A binder for this site had to cover exposed hydrophobic side chains on a β-sheet, accommodate the charges around them, and engage a neighbouring C-terminal tail made largely of proline and glycine, with one phenylalanine. The target was the molybdopterin synthase sulfur carrier subunit from Actinomycetes. All structures and outcomes here were computed by comparing predicted complexes, and none was measured.

Target sequence: MITVRYFAGAREAAGVTTEQLGGPTTVAALRDSLAGAHPRLTDVLPRCALLVAGARATDDAAEISDGVTVDVLPPFAGG

Starting minibinder, 86 residues: GVSLELLEEVFGGHPGEFETFAEAFIARREAGTPASRTLKVLLEILGDDPEFARRLRELIKVILKTPFEEVAEALRERLRELREQQ

Predicted starting complex, target first:
């Protein structure tokens, strides 16, 4: 299982703080699954930073191993 | 140490950024990710504004010299304060 944790506005769009998903997967497949499960994430998720085991995901083809936590951080405007 | 005054100086106009910073830092540290690695990533994500990034870098230096439990206590206390607003 992969644990997904949502922060701030991403949490509000998802309607949950955490959830479990089947793994392993890829970053691209995970984004698709999350958008499919939470329609309000569809417009927000492309702008979110994903941290895979604490490292920022920069490659959509990257593998996400089973047992990993993915943090979904929403976009921010600095002051 | 990390004080509520310092957190206000850095995040006073950035409550959403504070919430993300505090929750993600605590969650990653509790999952075993080194503090320096997490803070570097958070600075990259949150530090789009140069002045805010400068203040955030100064806070990060203090956090790295402060025991995690003390940092977590300060972050949780400010989170409680912000969330008690209705």
């Amino acid at each position: 299982m992969i644990t997904v944790r949502y922060f701030a506005g991403a949490r509000e769009a998802a309607g949950v703080t955490t959830e479990q998903l089947g793994g392993p997967t890829t970053v691209a497949a995970l984004r698709d699954s999350l958008a499919g499960a939470h329609p309000r994430l569809t417009d927000v998720l492309p702008r979110c930073a994903l941290l895979v085991a604490g490292a920022r995901a920069t490659d959509d083809a990257a593998e996400i191993s089973d047992g990993v936590t993915v943090d979904v951080l929403p976009p921010f405007a600095g002051g | 140490g990390v004080s509520l005054e310092l957190l206000e100086e850095v995040f006073g106009g950035h409550p959403g950024e504070f919430e993300t910073f505090a929750e993600a830092f605590i969650a990653r540290r509790e999952a075993g990710t080194p503090a320096s690695r997490t803070l570097k990533v958070l600075l990259e994500i949150l530090g789009d504004d140069p002045e805010f990034a400068r203040r955030l870098r100064e806070l990060i230096k203090v956090i790295l010299k402060t025991p995690f439990e003390e940092v977590a206590e300060a972050l949780r206390e400010r989170l409680r304060e912000l969330r008690e607003q209705q």

At the start, the binder's second helix laid E23, A24 and A27 against target F7, while its third helix placed V41 on target L51 and I45 on target A49 and R56. Binder E17, T20 and L46 met F76 in the target's tail. Salt bridges joined binder E19 and E23 to target R11, and binder R28 to target D71. A script chose the substitutions, always applying them to the binder that was then the running best.

Step 1 introduced H14M/E17P/V41M, and predicted binding was weaker. Binder H14 had grazed target G79, E17 had rested on target F76, and V41 on target L51. The variant could not be placed reliably, so its contacts were unknown. Proline may have disturbed the second helix, or methionine may have crowded the sheet, but neither was tested alone.

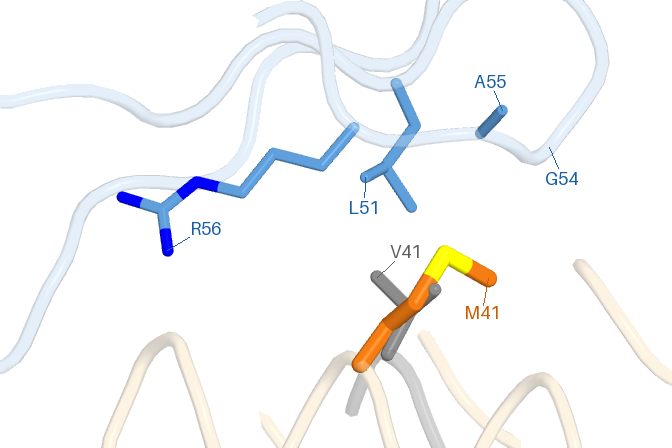
Binder V41M beside target L51, G54, A55 and R56, with the old side chain in gray, the new one in orange and target residues in blue. Here and below, any dashes link polar atoms that lie close in one sampled model; the discussion ignores those that don't recur across predictions.

In step 2, D48V improved the modelled interface. The aspartate, in the loop after the third helix, had lacked a lasting partner, whereas valine packed against target F76. Binder H14 and D49 also met that ring as T20 and L46 left it, and binder E17 gained a hydrogen bond to the backbone of target A77. A small nonpolar group probably suited the phenyl ring better than a carboxylate had. This became the running best.

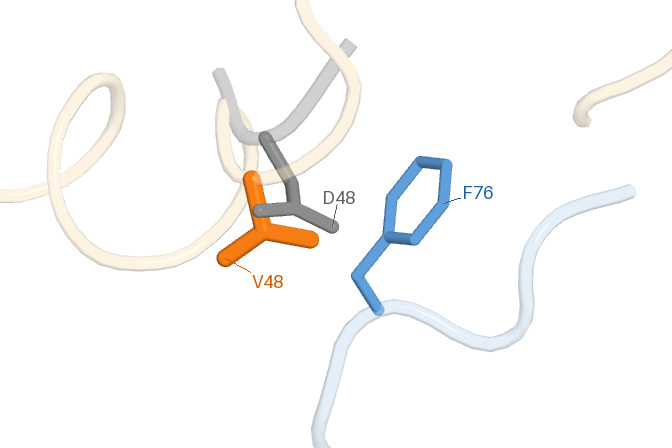
Binder D48V with target F76.

Step 3, G47A, lowered predicted affinity. This loop glycine had made no consistent contact with the target, and the alanine variant had no dependable pose, so contacts did not explain the loss. The loop may have needed a backbone conformation that glycine adopts more easily.

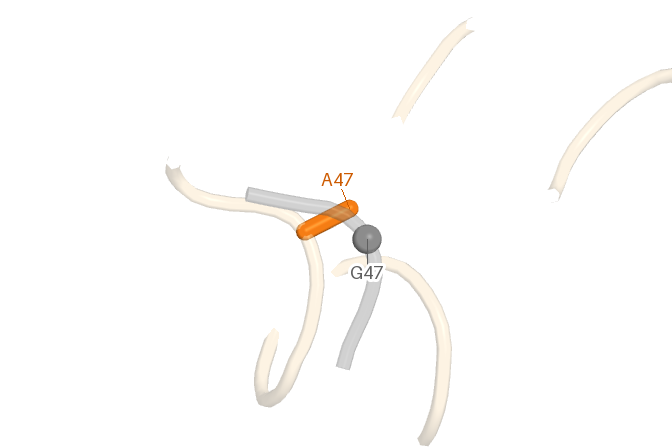
Binder G47A, with no target residue near enough to be drawn.

With E17L in step 4, predicted binding was much weaker. Binder E17 had lain against target F76 and hydrogen-bonded to the backbone of target A77 and G78. The variant's placement was uncertain. A leucine side chain can pack but cannot form hydrogen bonds, suggesting that the polar hold on the tail mattered.

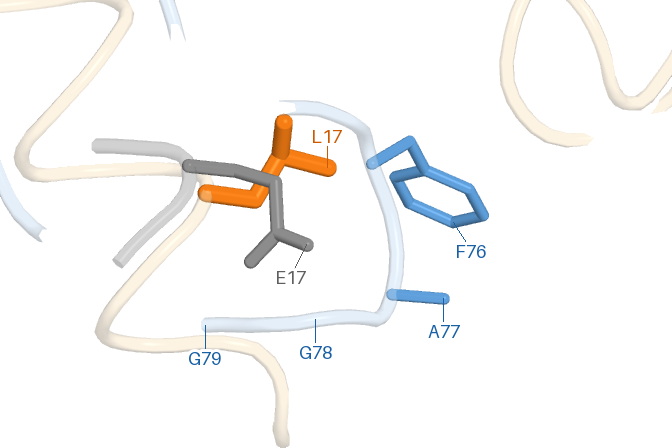
Binder E17L with target F76, A77, G78 and G79.

Step 5 combined T33R/E44D, and the modelled interface deteriorated sharply. Binder T33, in a loop, had had no regular partner, and E44, on the third helix, had only brushed target R56. No trustworthy complex emerged, and those sparse contacts could not show which substitution was responsible.

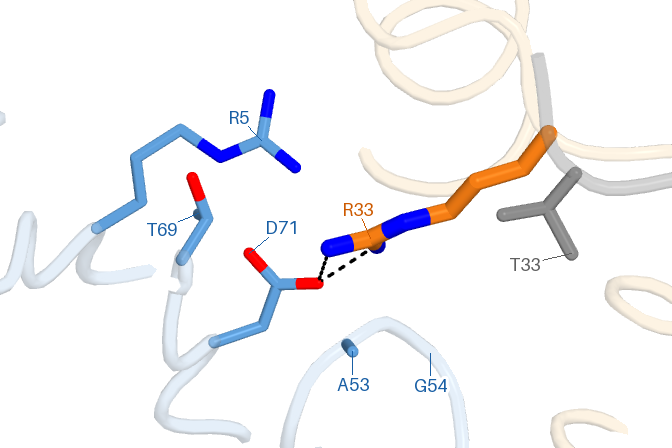
Binder T33R near target R5, A53, G54, T69 and D71.

A24I/R37M/F52Y, in step 6, reduced predicted binding. Binder A24 had sat against target F7 and L73, R37 had hydrogen-bonded to the backbone of target A53, and F52, on the fourth helix, had touched target F76. Crowding at position 24, a lost donor at 37 or an added hydroxyl at 52 could each have contributed, but the new pose was too doubtful to tell.

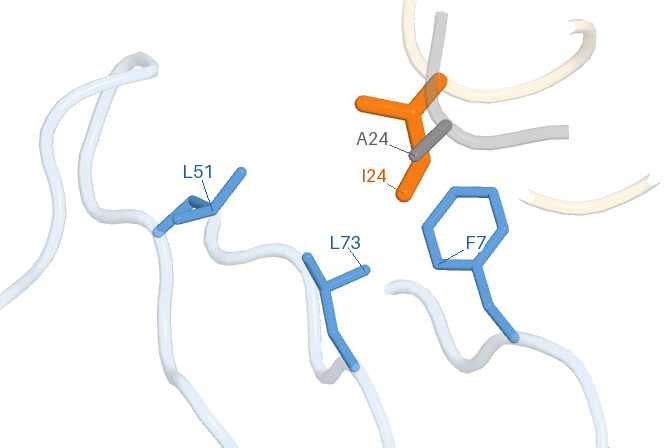
Binder A24I with target F7, L51 and L73.

Step 7 tested T33R alone, and predicted affinity was far lower. This substitution was therefore sufficient for a large loss like that of step 5. With no persistent contact before and no reliable pose afterwards, the cause remained unclear, although repulsion from nearby target R5 was one possibility.

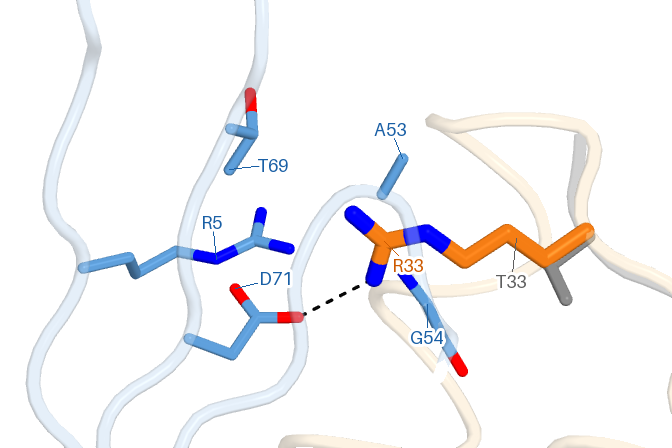
Binder T33R and the surrounding target residues R5, A53, G54, T69 and D71.

Step 8 made A31D, and predicted binding was reduced. The alanine, on the second helix, had not engaged the target, while aspartate formed a salt bridge with target R5. Binder I45 also reached target L51, but binder H14, V48 and D49 all lost their packing against target F76. The new charge pair apparently did not compensate for a looser hold on the tail.

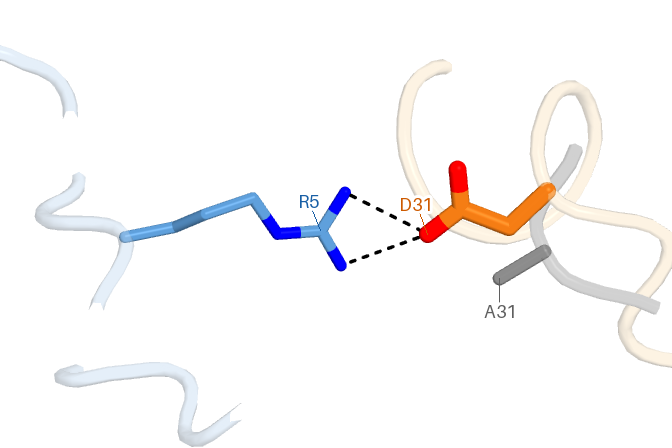
Binder A31D with target R5.

After G13L/E23Y/V48M in step 9, predicted binding was far weaker, and no credible pose remained. Binder G13 had skimmed target G79, and V48 had leaned on target F76. Binder E23 had combined packing against target F7, a hydrogen bond to the backbone of target A8 and a salt bridge with target R11. Losing its carboxylate was a plausible cost, though inseparable from the bulk added to the loops.

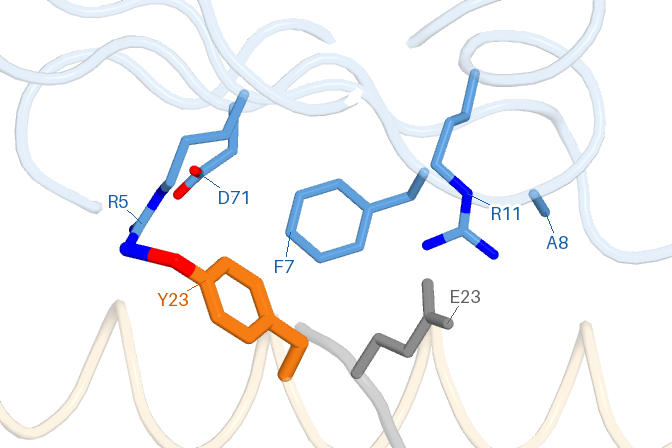
Binder E23Y among target R5, F7, A8, R11 and D71.

Step 10, H14R/E44D, gave lower predicted affinity. Binder D44 turned a marginal contact with target R56 into a salt bridge, but R14 did not keep the histidine's packing against target F76. Binder V48 also left that ring, T20 and L46 returned to it, and E17 lost its hydrogen bond to target A77. As in step 8, disruption at the tail seemed to outweigh a new salt bridge.

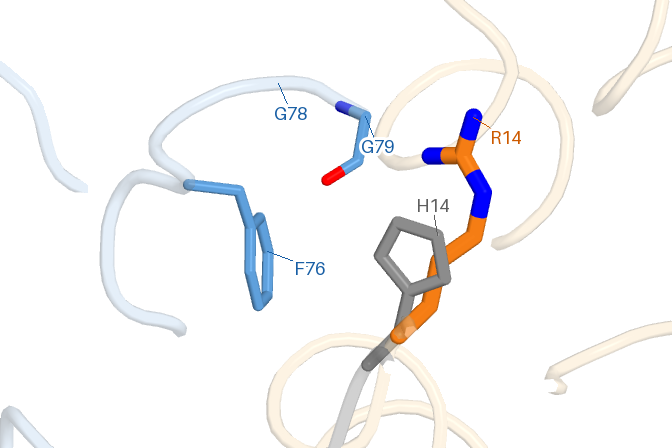
Binder H14R with target F76, G78 and G79.

In step 11, R37E/I45D greatly reduced predicted binding. Binder R37 had bonded to the backbone of target A53, and I45 had covered target A49 and R56. The variant could not be positioned with confidence. Glutamate lacks arginine's hydrogen-bond donors, and aspartate is costly to bury against a nonpolar surface, so either change could have hurt.

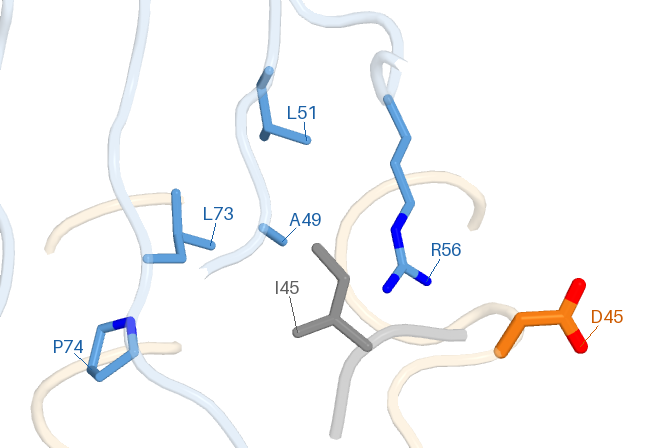
Binder I45D, with the variant laid onto the earlier design's pose, near target A49, L51, R56, L73 and P74.

Step 12 brought E23Q/A24L/L42A, and the modelled interface deteriorated severely, leaving no dependable arrangement to inspect. Glutamine removed the charge that had paired with target R11, leucine enlarged the side chain facing target F7 and L73, and alanine shortened a third-helix residue that had only just reached target L73. Lost charge pairing, crowding and poorer packing within the binder were all possible causes.

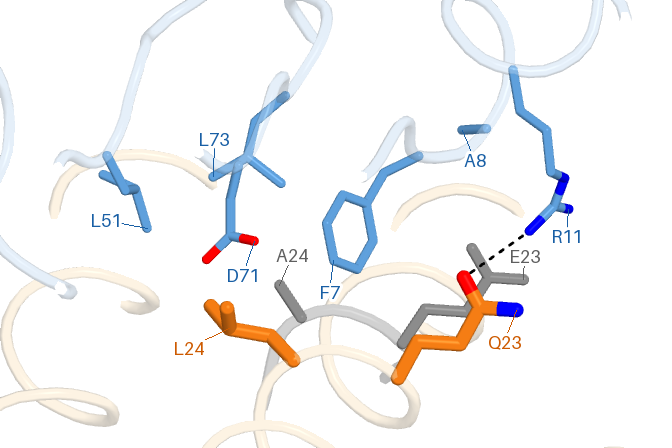
Binder E23Q/A24L with target F7, A8, R11, L51, D71 and L73.

With L4E/R28L/A31D in step 13, predicted affinity was much higher. Binder position 4, on the first helix, had no stable target contact before or after. Binder R28 had touched target G54 and paired with target D71, whereas L28 packed against target L51, and D31 again bridged to target R5. Since A31D alone had been unfavorable, its companions evidently mattered. Leucine may have offered a better nonpolar fit that let the bridge form without disturbing the tail, though L4E could also have contributed. All three entered the running best.

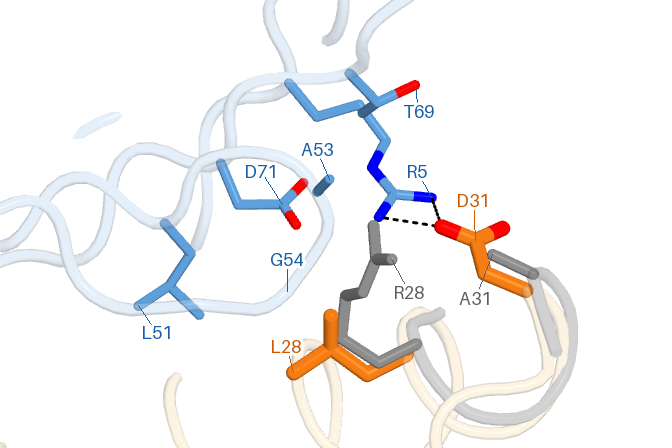
Binder R28L/A31D with target R5, L51, A53, G54, T69 and D71.

Step 14, V41T/V48H, weakened predicted binding. Like the valines before them, binder T41 met target L51 and H48 met target F76, but binder E17 lost its hydrogen bonds to the backbone of target A77 and G78. Both replacements were more polar and may have suited their hydrophobic partners less well, even while staying in contact.

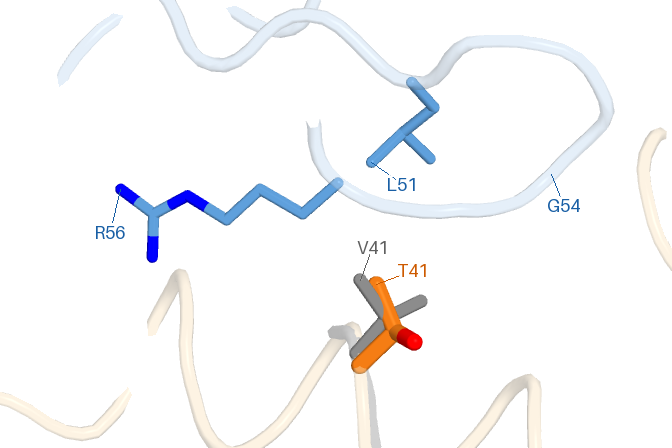
Binder V41T with target L51, G54 and R56.

Step 15 paired F25Y/E44D, and predicted binding was stronger. Neither aromatic residue at binder position 25, on the second helix, engaged the target consistently. Where E44 had hardly reached target R56, the shorter D44 formed a salt bridge, and binder V41 gained packing against the same arginine. The bridge, seen also in step 10, may have paid off now that H14 was retained, although an indirect effect of Y25 could not be excluded. Both substitutions joined the running best.

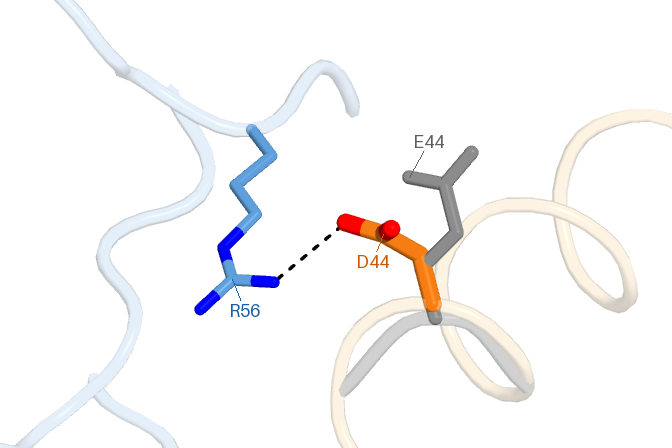
Binder E44D with target R56.

A24W, in step 16, made predicted affinity far lower. Tryptophan kept the alanine's contacts with target F7 and L73, extended to target L51 and D71, and hydrogen-bonded to the latter. Elsewhere, binder V41 left target R56, and binder H14 gave way to T20 and L46 on target F76. The large ring probably shifted the whole binder, consistent with the losses in both earlier variants that enlarged position 24.

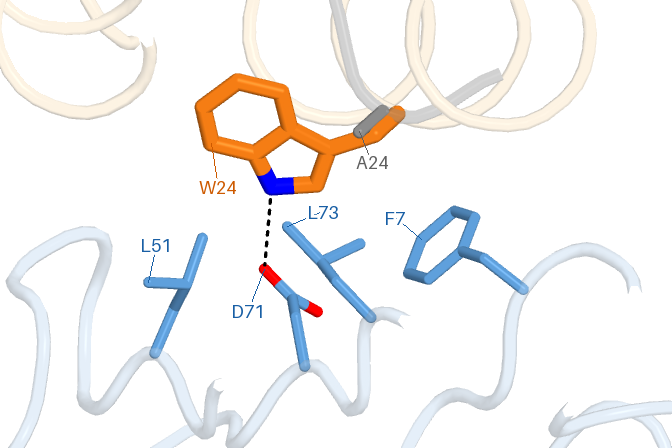
Binder A24W with target F7, L51, D71 and L73.

Step 17 introduced G13D/I45R, and predicted binding was sharply reduced. Binder position 13 lost its faint contact with target G79. Binder I45 had covered target A49, L51 and R56; arginine kept A49, reached target P75 and F76, and hydrogen-bonded to the backbone of target R47, but brought positive charge close to target R56. Binder H14 also left target F76, T20 left target L73, and E23 lost its bond to target A8. Repulsion and displaced packing probably outweighed the new contacts, though D13 may have shared the cost.

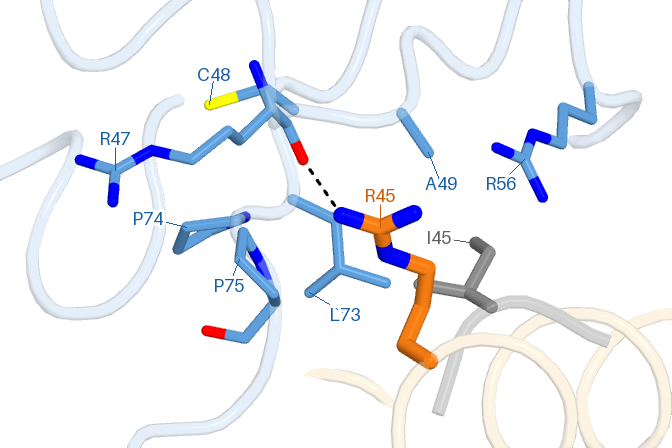
Binder I45R with target R47, C48, A49, R56, L73, P74 and P75.

The best design overall came from step 15. It carried L4E/F25Y/R28L/A31D/E44D/D48V, and its confidently modelled interface was much improved over the start.

Final sequence: GVSEELLEEVFGGHPGEFETFAEAYIALREDGTPASRTLKVLLDILGVDPEFARRLRELIKVILKTPFEEVAEALRERLRELREQQ

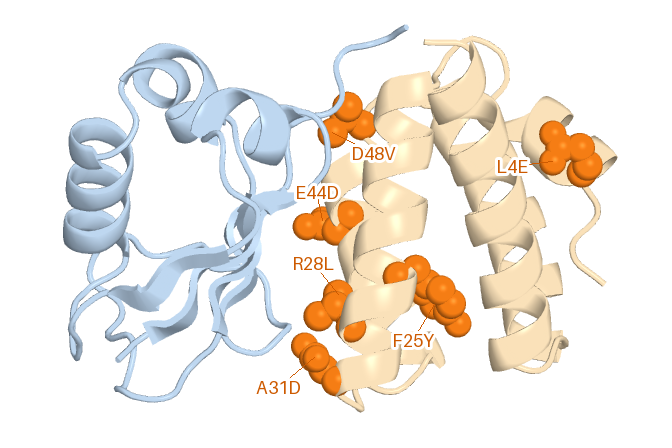
The whole final complex, with the target in pale blue, the binder in pale orange and side chains that differ from the start as orange spheres.

Against this target, the predictions favored compact nonpolar side chains over the sheet: binder A24 and A27 on target F7, and binder V41 and I45 around target L51. At the tail, they favored surrounding target F76 with binder H14, E17, V48, D49 and F52, with E17 also hydrogen-bonding to the target backbone. Valine at binder position 48 was the only gain traced to a single substitution. Around the edge, they favored acids facing the arginines, with binder E19 and E23 at target R11, D31 at target R5 and D44 at target R56, although D31 appeared in a gain only alongside L4E/R28L, and D44 only alongside F25Y.

The predictions disfavored bulk at binder position 24, leucine at 17, arginine at 33 and alanine in place of G47. On the less direct evidence of combined substitutions, they also disfavored either charge at binder position 45, loss of the acid at 23 and more polar residues at 41 and 48. Added salt bridges or packing did not raise predicted affinity in any variant where binder H14 came away from target F76.